An arginine, with a long greasy stem and a charged tip, stands out near the end of a helix in the DUF4435 domain-containing protein of Enterobacterales. The surface around it is the target for a helical minibinder of 82 residues.

The target sequence is: MNPTMDFVQAYGQMEGLNFAFKNIIVEGTTDVQLFELAAKKELEITGIDLLGNELAFIPSGDRERGGTNGVIRQLITLRNISRTLLSSNGMPKYRFVGLFDNDYAGKQATIHARKLDSSMIEYKDYFRIHPIMPIPGNLLPEIIKNCFERENINYKNLDWELEDYLPQAFINAFIDESPKSVSKTTSSVDKIHRDFTTDGKVFLHKFVHKYADHNDLVEVINVIKAIRAYLNIRS

The starting binder is: MKELEKLTFKQQSKLMMEAVKNDPDLTELAIKLQKAGTQASKIKVVSEILDYIRDNKVENVLEVQLLATKMFRKILDGKYND

Structure prediction before any mutation:
Amino acid sequence: MNPTMDFVQAYGQMEGLNFAFKNIIVEGTTDVQLFELAAKKELEITGIDLLGNELAFIPSGDRERGGTNGVIRQLITLRNISRTLLSSNGMPKYRFVGLFDNDYAGKQATIHARKLDSSMIEYKDYFRIHPIMPIPGNLLPEIIKNCFERENINYKNLDWELEDYLPQAFINAFIDESPKSVSKTTSSVDKIHRDFTTDGKVFLHKFVHKYADHNDLVEVINVIKAIRAYLNIRS
Amino acid sequence: MKELEKLTFKQQSKLMMEAVKNDPDLTELAIKLQKAGTQASKIKVVSEILDYIRDNKVENVLEVQLLATKMFRKILDGKYND
């Protein structure tokens, strides 16, 4: 065995993936890029690196398909290859966690994941993003679950994905430039979810990378901070 | 770089048998993988192979790990009956 690189890092190099010690597998490359932009803006303003070698966002895309099935496939694959690697204290050296949108596809993905690997636990091995990503006092999955349900009671029927964390003023400015980019809008209390067309989502991400400042990305930054808490990463 | 992904599951299995030929216990696991009839049972056997690699010194460890991983991707996609 080559002692300079463990197999997880070697696999990452072969697949063009940059793993940290703890890794969040997301549905698409645009999700990775938005999280990375938010972390970059936080680093620029505060000097705090939310990613570094402790946390990475990993795209689920493959040559055949991405999306929720891509997250499931990548999560199960990476969990298995990480089984070969323990740290000096006997705990797994790497951790991999799936992150799904909170929509029908995401809910079906959690059912499919358990069918393929019944050892995986929601709120430990995968999450669905929610309008509120609470930071619980305890990392037991049942306690995290109850915290999610309590904090999101007013949004239980509202679909949610990463773009929904952008400020409404920012999204409205985008829509003014690209009015046909939204196919459907739903809301619950103070939260609004928009279904973007495929092209509309591409245009939105270009708009975000061109115009968003730190203030526009605060809620995405807060999602990263919540994820760090779920993975027990100290700030 | 991605040459193993182009191979069928049967072709990958043949390479695995060659890679593990000098380790009787690992050969037994590779045969068990071939004989496992369901997706779920094949997933379980791949995990056993990776556990063996973790717990034992394996010749060709990088090749065996890579083959196991690529075969696992075929299993997850349902592409193991070629």
């Amino acid at each position: 065995m080559n002692p300079t690189m463990d197999f997880v890092q070697a696999y990452g190099q072969m697949e063009g993936l940059n793993f940290a010690f703890k890794n969040i597998i997301v549905e698409g490359t645009t999700d990775v890029q938005l999280f990375e932009l938010a972390a970059k803006k936080e680093l620029e303003i505060t000097g705090i690196d939310l990613l570094g070698n402790e946390l990475a966002f990993i795209p689920s895309g493959d040559r055949e398909r991405g999306g929720t099935n891509g997250v499931i496939r990548q999560l199960i694959t990476l969990r298995n290859i990480s089984r070969t690697l323990l740290s000096s204290n006997g705990m797994p050296k790497y951790r991999f966690v799936g992150l799904f949108d909170n929509d029908y596809a995401g809910k079906q993905a959690t059912i499919h994941a358990r069918k393929l690997d019944s050892s995986m636990i929601e709120y430990k091995d995968y999450f669905r993003i929610h309008p509120i990503m609470p930071i619980p006092g305890n990392l037991l999955p049942e306690i995290i679950k109850n915290c999610f349900e309590r904090e999101n009671i007013n949004y239980k029927n509202l679909d949610w994905e990463l773009e929904d964390y952008l400020p409404q003023a920012f999204i409205n400015a985008f829509i003014d430039e690209s009015p046909k980019s939204v196919s459907k809008t739903t809301s619950s209390v103070d939260k609004i979810h928009r279904d973007f067309t495929t092209d509309g989502k591409v245009f939105l991400h270009k708009f975000v990378h061109k115009y968003a400042d730190h203030n526009d990305l605060v809620e995405v930054i807060n999602v990263i901070k919540a994820i760090r808490a779920y993975l027990n990463i100290r700030s | 770089m991605k040459e193993l992904e182009k191979l069928t599951f049967k072709q990958q299995s043949k390479l695995m048998m060659e890679a593990v030929k000098n380790d009787p216990d690992l050969t037994e696991l590779a045969i068990k993988l071939q004989k496992a009839g369901t997706q779920a049972s094949k997933i379980k056997v791949v995990s056993e192979i990776l556990d063996y690699i973790r717990d034992n010194k394996v010749e060709n460890v990088l090749e065996v790990q890579l083959l196991a991983t690529k075969m696992f991707r075929k299993i997850l996609d349902g592409k193991y009956n070629d």

All structures and binding effects here are computed rather than measured, reflecting how a structure prediction model judges the interface. Each variant is compared with the parent sequence, the best design up to that point.

The first variant carries Q65K in binder helix 4. The starting binder cannot be placed reliably on the target, so Q65 has no assignable partners. Predicted binding is essentially unchanged. The placement stays uncertain with lysine, and the mutation is not kept.

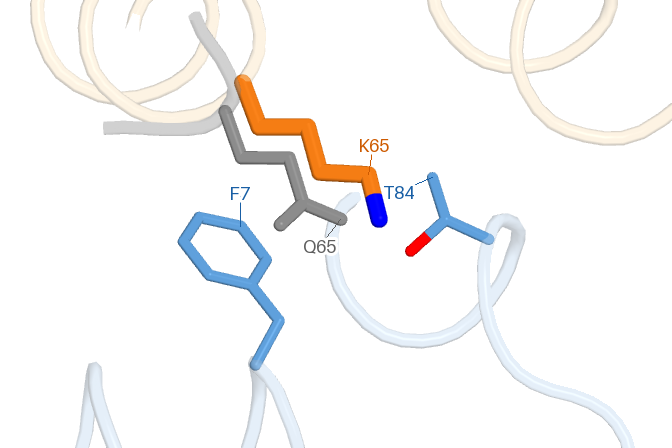
Q65K near target F7 and T84, with the old side chain gray, the new one orange and target residues blue. These views use one predicted model apiece and draw its polar contacts as dashes; the text counts only contacts that most of the models share.

R54W puts a bulky aromatic ring in helix 3, replacing an arginine whose contacts are likewise unknown. This variant is expected to be a weaker binder. With neither complex well defined, the loss of charge cannot be separated from the gain in bulk.

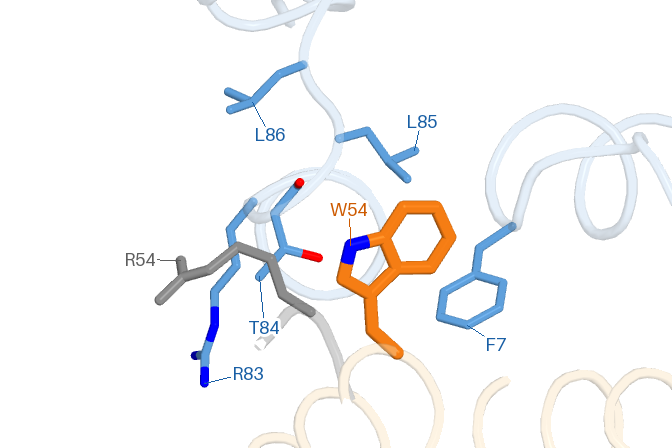
R54W with target F7, R83, T84, L85 and L86.

Q65Y returns to the unplaced glutamine of helix 4 and makes it tyrosine. The mutation is predicted to weaken binding. No dependable arrangement emerges, but since flexible lysine is tolerated, a rigid ring may be harder to accommodate here.

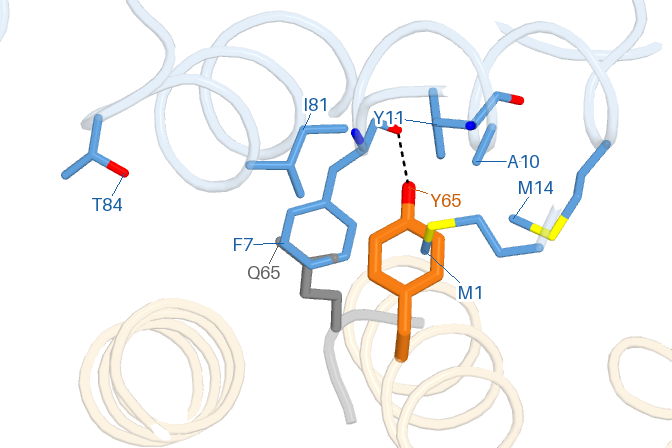
Q65Y among target residues including F7, Y11, M14 and T84.

L50F enlarges a hydrophobic residue of helix 3, again one without defined partners. The variant is a better predicted binder and becomes the parent sequence. The binder now takes up a definite position, with F50 against target N80. The ring may help seat helix 3, though that contact alone does not establish why.

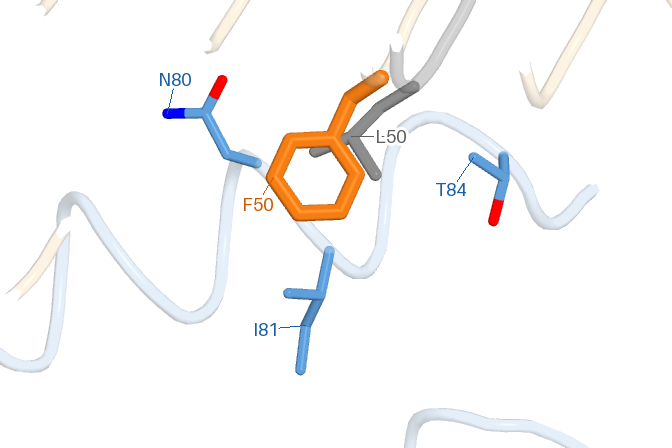
L50F beside target N80, I81 and T84.

F50G+L66I removes that ring from target N80 and reshapes binder L66, which rests on target F7 and M14 from helix 4. Predicted binding holds level, and the parent sequence stays. I66 keeps both partners, G50 only grazes target T84, and binder S47 loses its hydrogen bond to target N80. The ring thus appears dispensable in this pairing, which the contacts do not explain.

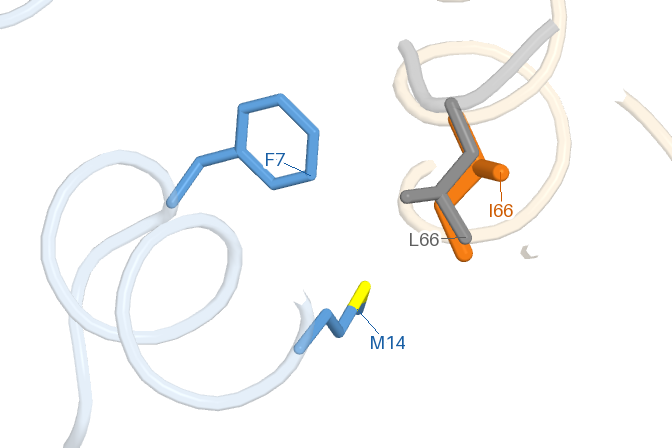
The L66I mutation with target F7 and M14.

R54N+L66S places small polar residues on both helices. In the parent sequence, R54 lies on target T84, near the like charge of target R83, while L66 covers target F7 and M14. The pair is predicted to destabilize the complex severely. The binder no longer has a reliable position. Shorter side chains probably give up packing at both patches, but the cost cannot be divided between them.

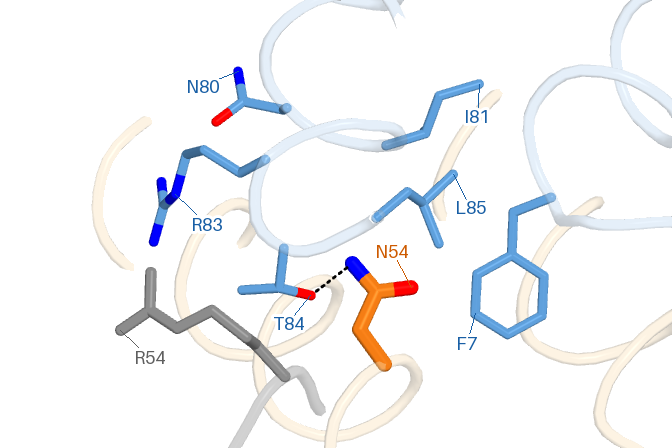
The R54N mutation near target residues including R83 and T84.

F50I+L62M makes two hydrophobic exchanges, at F50 on target N80 and at L62 of helix 4, which touches target M1 and F7. The result is neither superior nor inferior by the score, and is not retained. M62 keeps the same partners, I50 meets target R83, and binder S47 trades its hydrogen bond to target N80 for a backbone-mediated one with target R83. The contacts seem to shift without net gain.

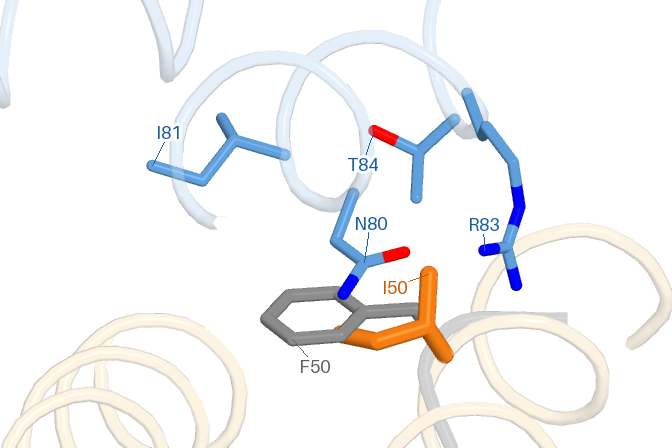
The F50I mutation with target N80, I81, R83 and T84.

M1K changes the binder's first residue, a loop methionine that leans on target M14. Expected binding is about the same, so methionine stays. The lysine finds no lasting partner, while binder R54 picks up target L86. The terminal contact probably contributes little.

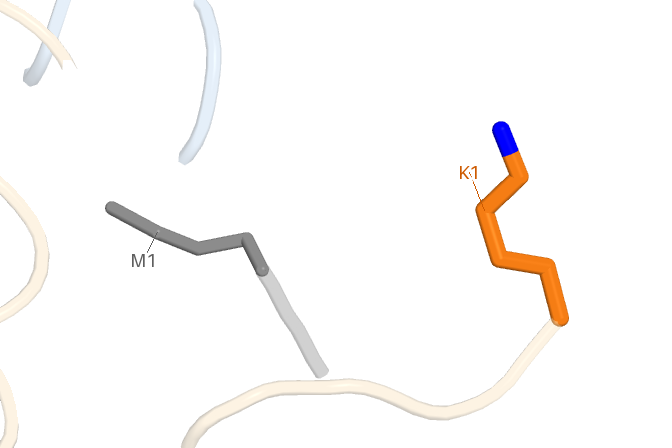
M1K, with the old binder laid onto the new pose and no target residue close enough to draw.

R54Q removes the positive charge beside target R83, at the position that lies on target T84. The variant is a poorer predicted binder. Its placement becomes uncertain, even though a possible repulsion is gone. Since tryptophan also fares worse, arginine's particular mix of reach, flexibility and charge may matter more than the nearby like charge.

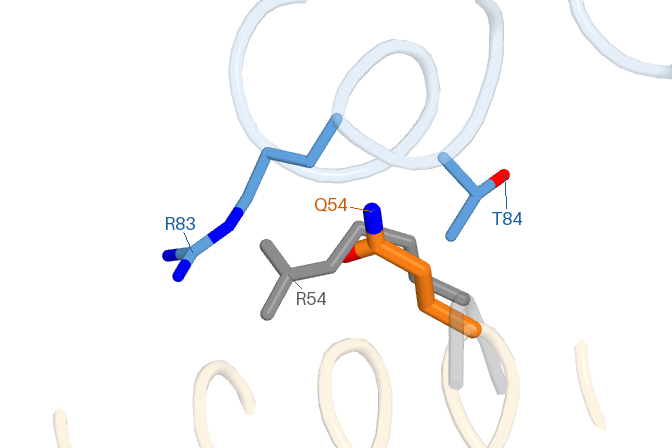
R54Q beside target R83 and T84.

F72Y+R73Q alters neighbors in helix 4. Binder F72 sits on target I76, T77 and N80, and binder R73 hydrogen-bonds to target Y11 and Q74 while lying near the target's own R73. Predicted stability is comparable, and neither mutation is kept. Y72 preserves the ring's contacts. Q73 keeps the bond to target Y11 and rests against target R73 and T77, while binder E5 gains a salt bridge to target R65. These gains may offset the lost bond to target Q74.

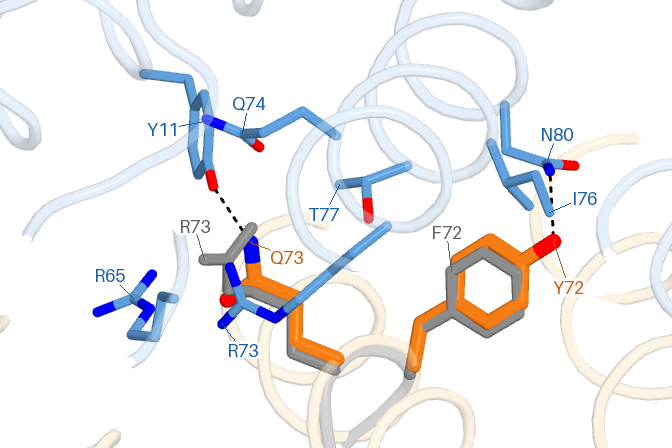
F72Y+R73Q with target Y11, R65, R73, Q74, I76, T77 and N80.

F50G+D51P replaces the ring on target N80 and the adjacent aspartate, which forms a salt bridge with target R83. This variant is expected to be a much weaker binder. No trustworthy complex remains. Because F50G is tolerated alongside L66I, suspicion falls on proline, which removes the charge and lacks the backbone hydrogen a helix needs. A neighboring glycine could add to the disruption.

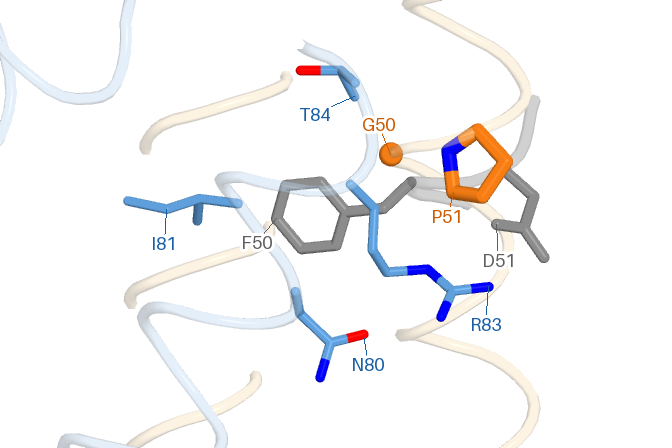
F50G+D51P laid onto the earlier design's pose, with target N80, I81, R83 and T84.

I53Y substitutes tyrosine for a helix 3 isoleucine that touches target T84. It is inferior by the score. The binder loses its defined position, perhaps because the larger, more polar ring does not fit the space isoleucine occupies.

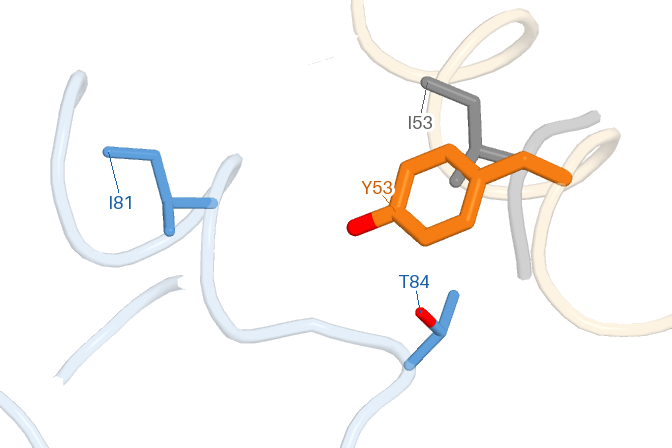
I53Y near target I81 and T84.

V46A+Q65L trims a helix 3 valine with no persistent target contact and replaces the glutamine that now lies against target F7. Together they are predicted to strengthen binding greatly, and both enter the parent sequence. L65 spans target F7 and T84, while A46 still has no regular partner. Binder R54 adds packing against target R83, and binder R73 gains hydrogen bonds to target T77 and the backbone of target R73. Leucine plausibly suits this greasy patch better than glutamine, lysine or the larger tyrosine. Alanine may also adjust how the binder's helices fit together, so neither mutation earns sole credit.

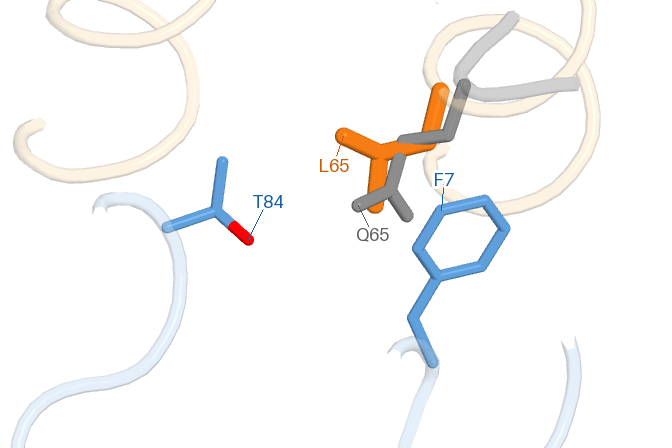
The Q65L mutation with target F7 and T84.

F72L exchanges the ring lying over target I76, T77 and N80 for a smaller aliphatic group. The variant is expected to be a far stronger binder and is carried forward. L72 retains target I76 and N80 but leaves T77, and binder Q39 reaches target L116. A compact side chain may let the helices settle more closely than either phenylalanine or tyrosine allows.

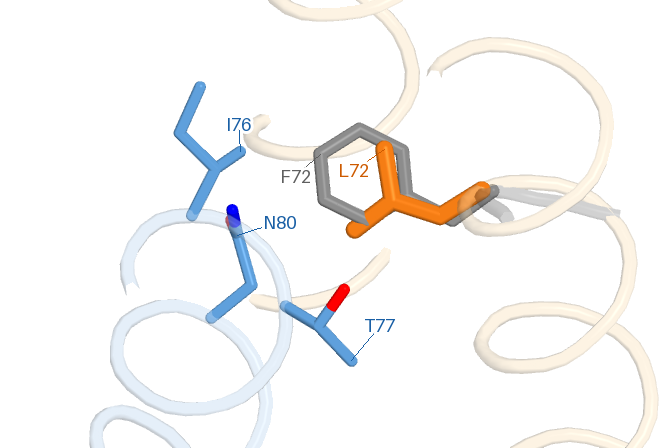
F72L beside target I76, T77 and N80.

S47E lengthens and charges a helix 3 serine that hydrogen-bonds to target N80 and R83. There is no appreciable change in predicted binding, and serine remains. E47 lies along target R83 and forms a salt bridge with it, but also approaches the negative target D117. Binder I53 gains contact with target T84. The new attraction is probably balanced by repulsion and the loss of serine's hydrogen bonds.

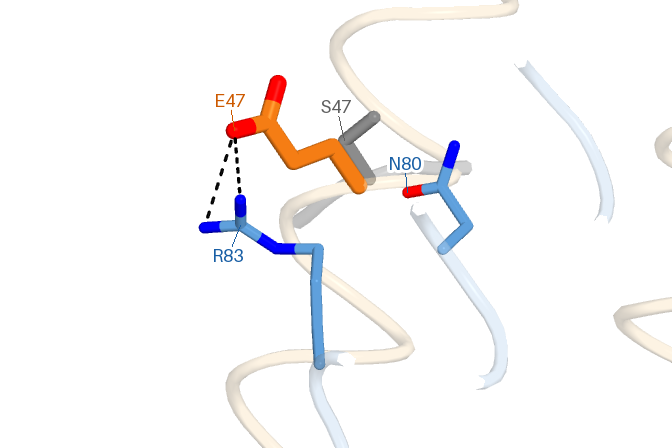
S47E with target N80 and R83.

T69V+L76W changes two residues of helix 4, where T69 contacts target Y11 and I81, and L76 contacts target R73 and I76. The combination is predicted to weaken binding sharply. V69 keeps its partners, and W76 spreads over target N69, I72, R73 and L116. Binder I43 gains target I76, but binder L66 leaves target M14. Binder R73 forms a salt bridge with target E15 and gives up its hydrogen bonds to target Q74 and the backbone of target R73. The large indole may push helix 4 out of register, although losing the threonine hydroxyl could also contribute.

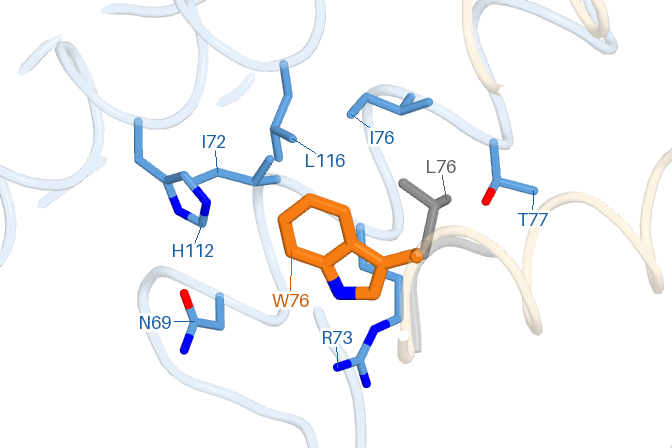
The L76W mutation among target residues including N69, I72, R73, I76 and L116.

A40L extends a helix 3 alanine that only brushes target K115 and L116. The variant is an equivalent predicted binder and is set aside. L40 rests on target L116 and binder M1 meets target M14, but binder Q39 loses target L116. One contact appears simply to replace another.

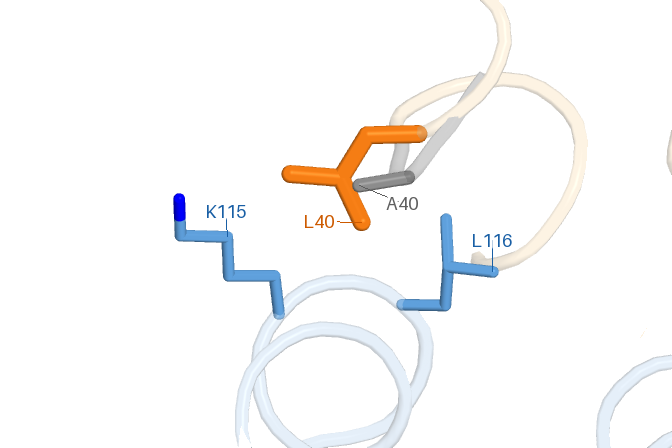
A40L beside target K115 and L116.

M17Y changes a helix 1 methionine with no regular partner on the target. Predicted binding stays much as it is, as does the parent sequence. Tyrosine also finds no partner, although binder A40 now lies against target L116. Position 17 is probably too far from the interface to matter much.

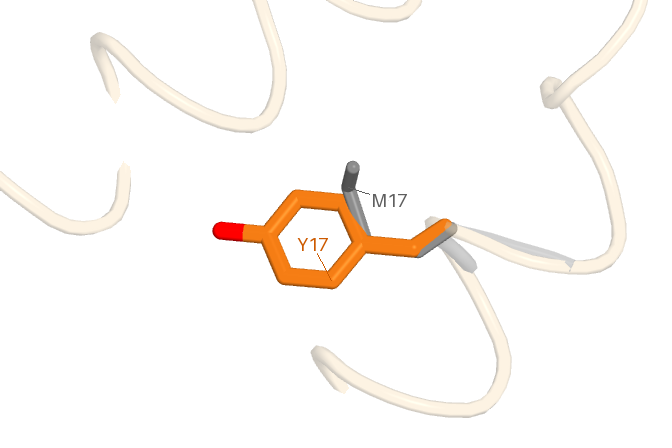
M17Y, with no target residue close enough to draw.

The best design of the series is V46A+L50F+Q65L+F72L, a far better predicted binder than the start, with a confidently modelled interface. Its sequence is: MKELEKLTFKQQSKLMMEAVKNDPDLTELAIKLQKAGTQASKIKVASEIFDYIRDNKVENVLEVLLLATKMLRKILDGKYND

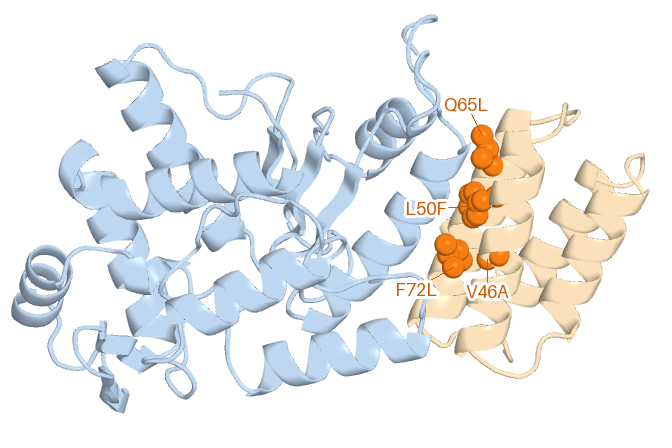
The whole final complex, with the target pale blue, the binder pale orange and side chains that differ from the start as orange spheres.

For this target, the predictions favor a hydrophobic face built from binder helices 3 and 4. Leucines suit binder position 65, against target F7 and T84, and position 72, against target I76 and N80, with the gain at 65 seen only alongside A46. Binder L66 covers target M14, T69 meets target Y11 and I81, and L76 lies on target R73 and I76. Binder F50 covers target N80, I81 and T84 and is preferred to leucine, though glycine and isoleucine are tolerated in paired mutations.

Around this face, the favored design sets polar side chains. Target R83 receives a hydrogen bond from binder S47, a salt bridge from D51 and packing from the long side chain of R54. Binder R73 hydrogen-bonds to target Q74 and T77, while binder K70 and D77 pair with target E15 and R73, respectively. The predictions disfavor tyrosine at binder positions 53 and 65 and glutamine or tryptophan at 54, as well as the combinations that put proline at 51, serine at 66 or tryptophan at 76. They lean toward intact helices and side chains that fit closely, rather than added bulk.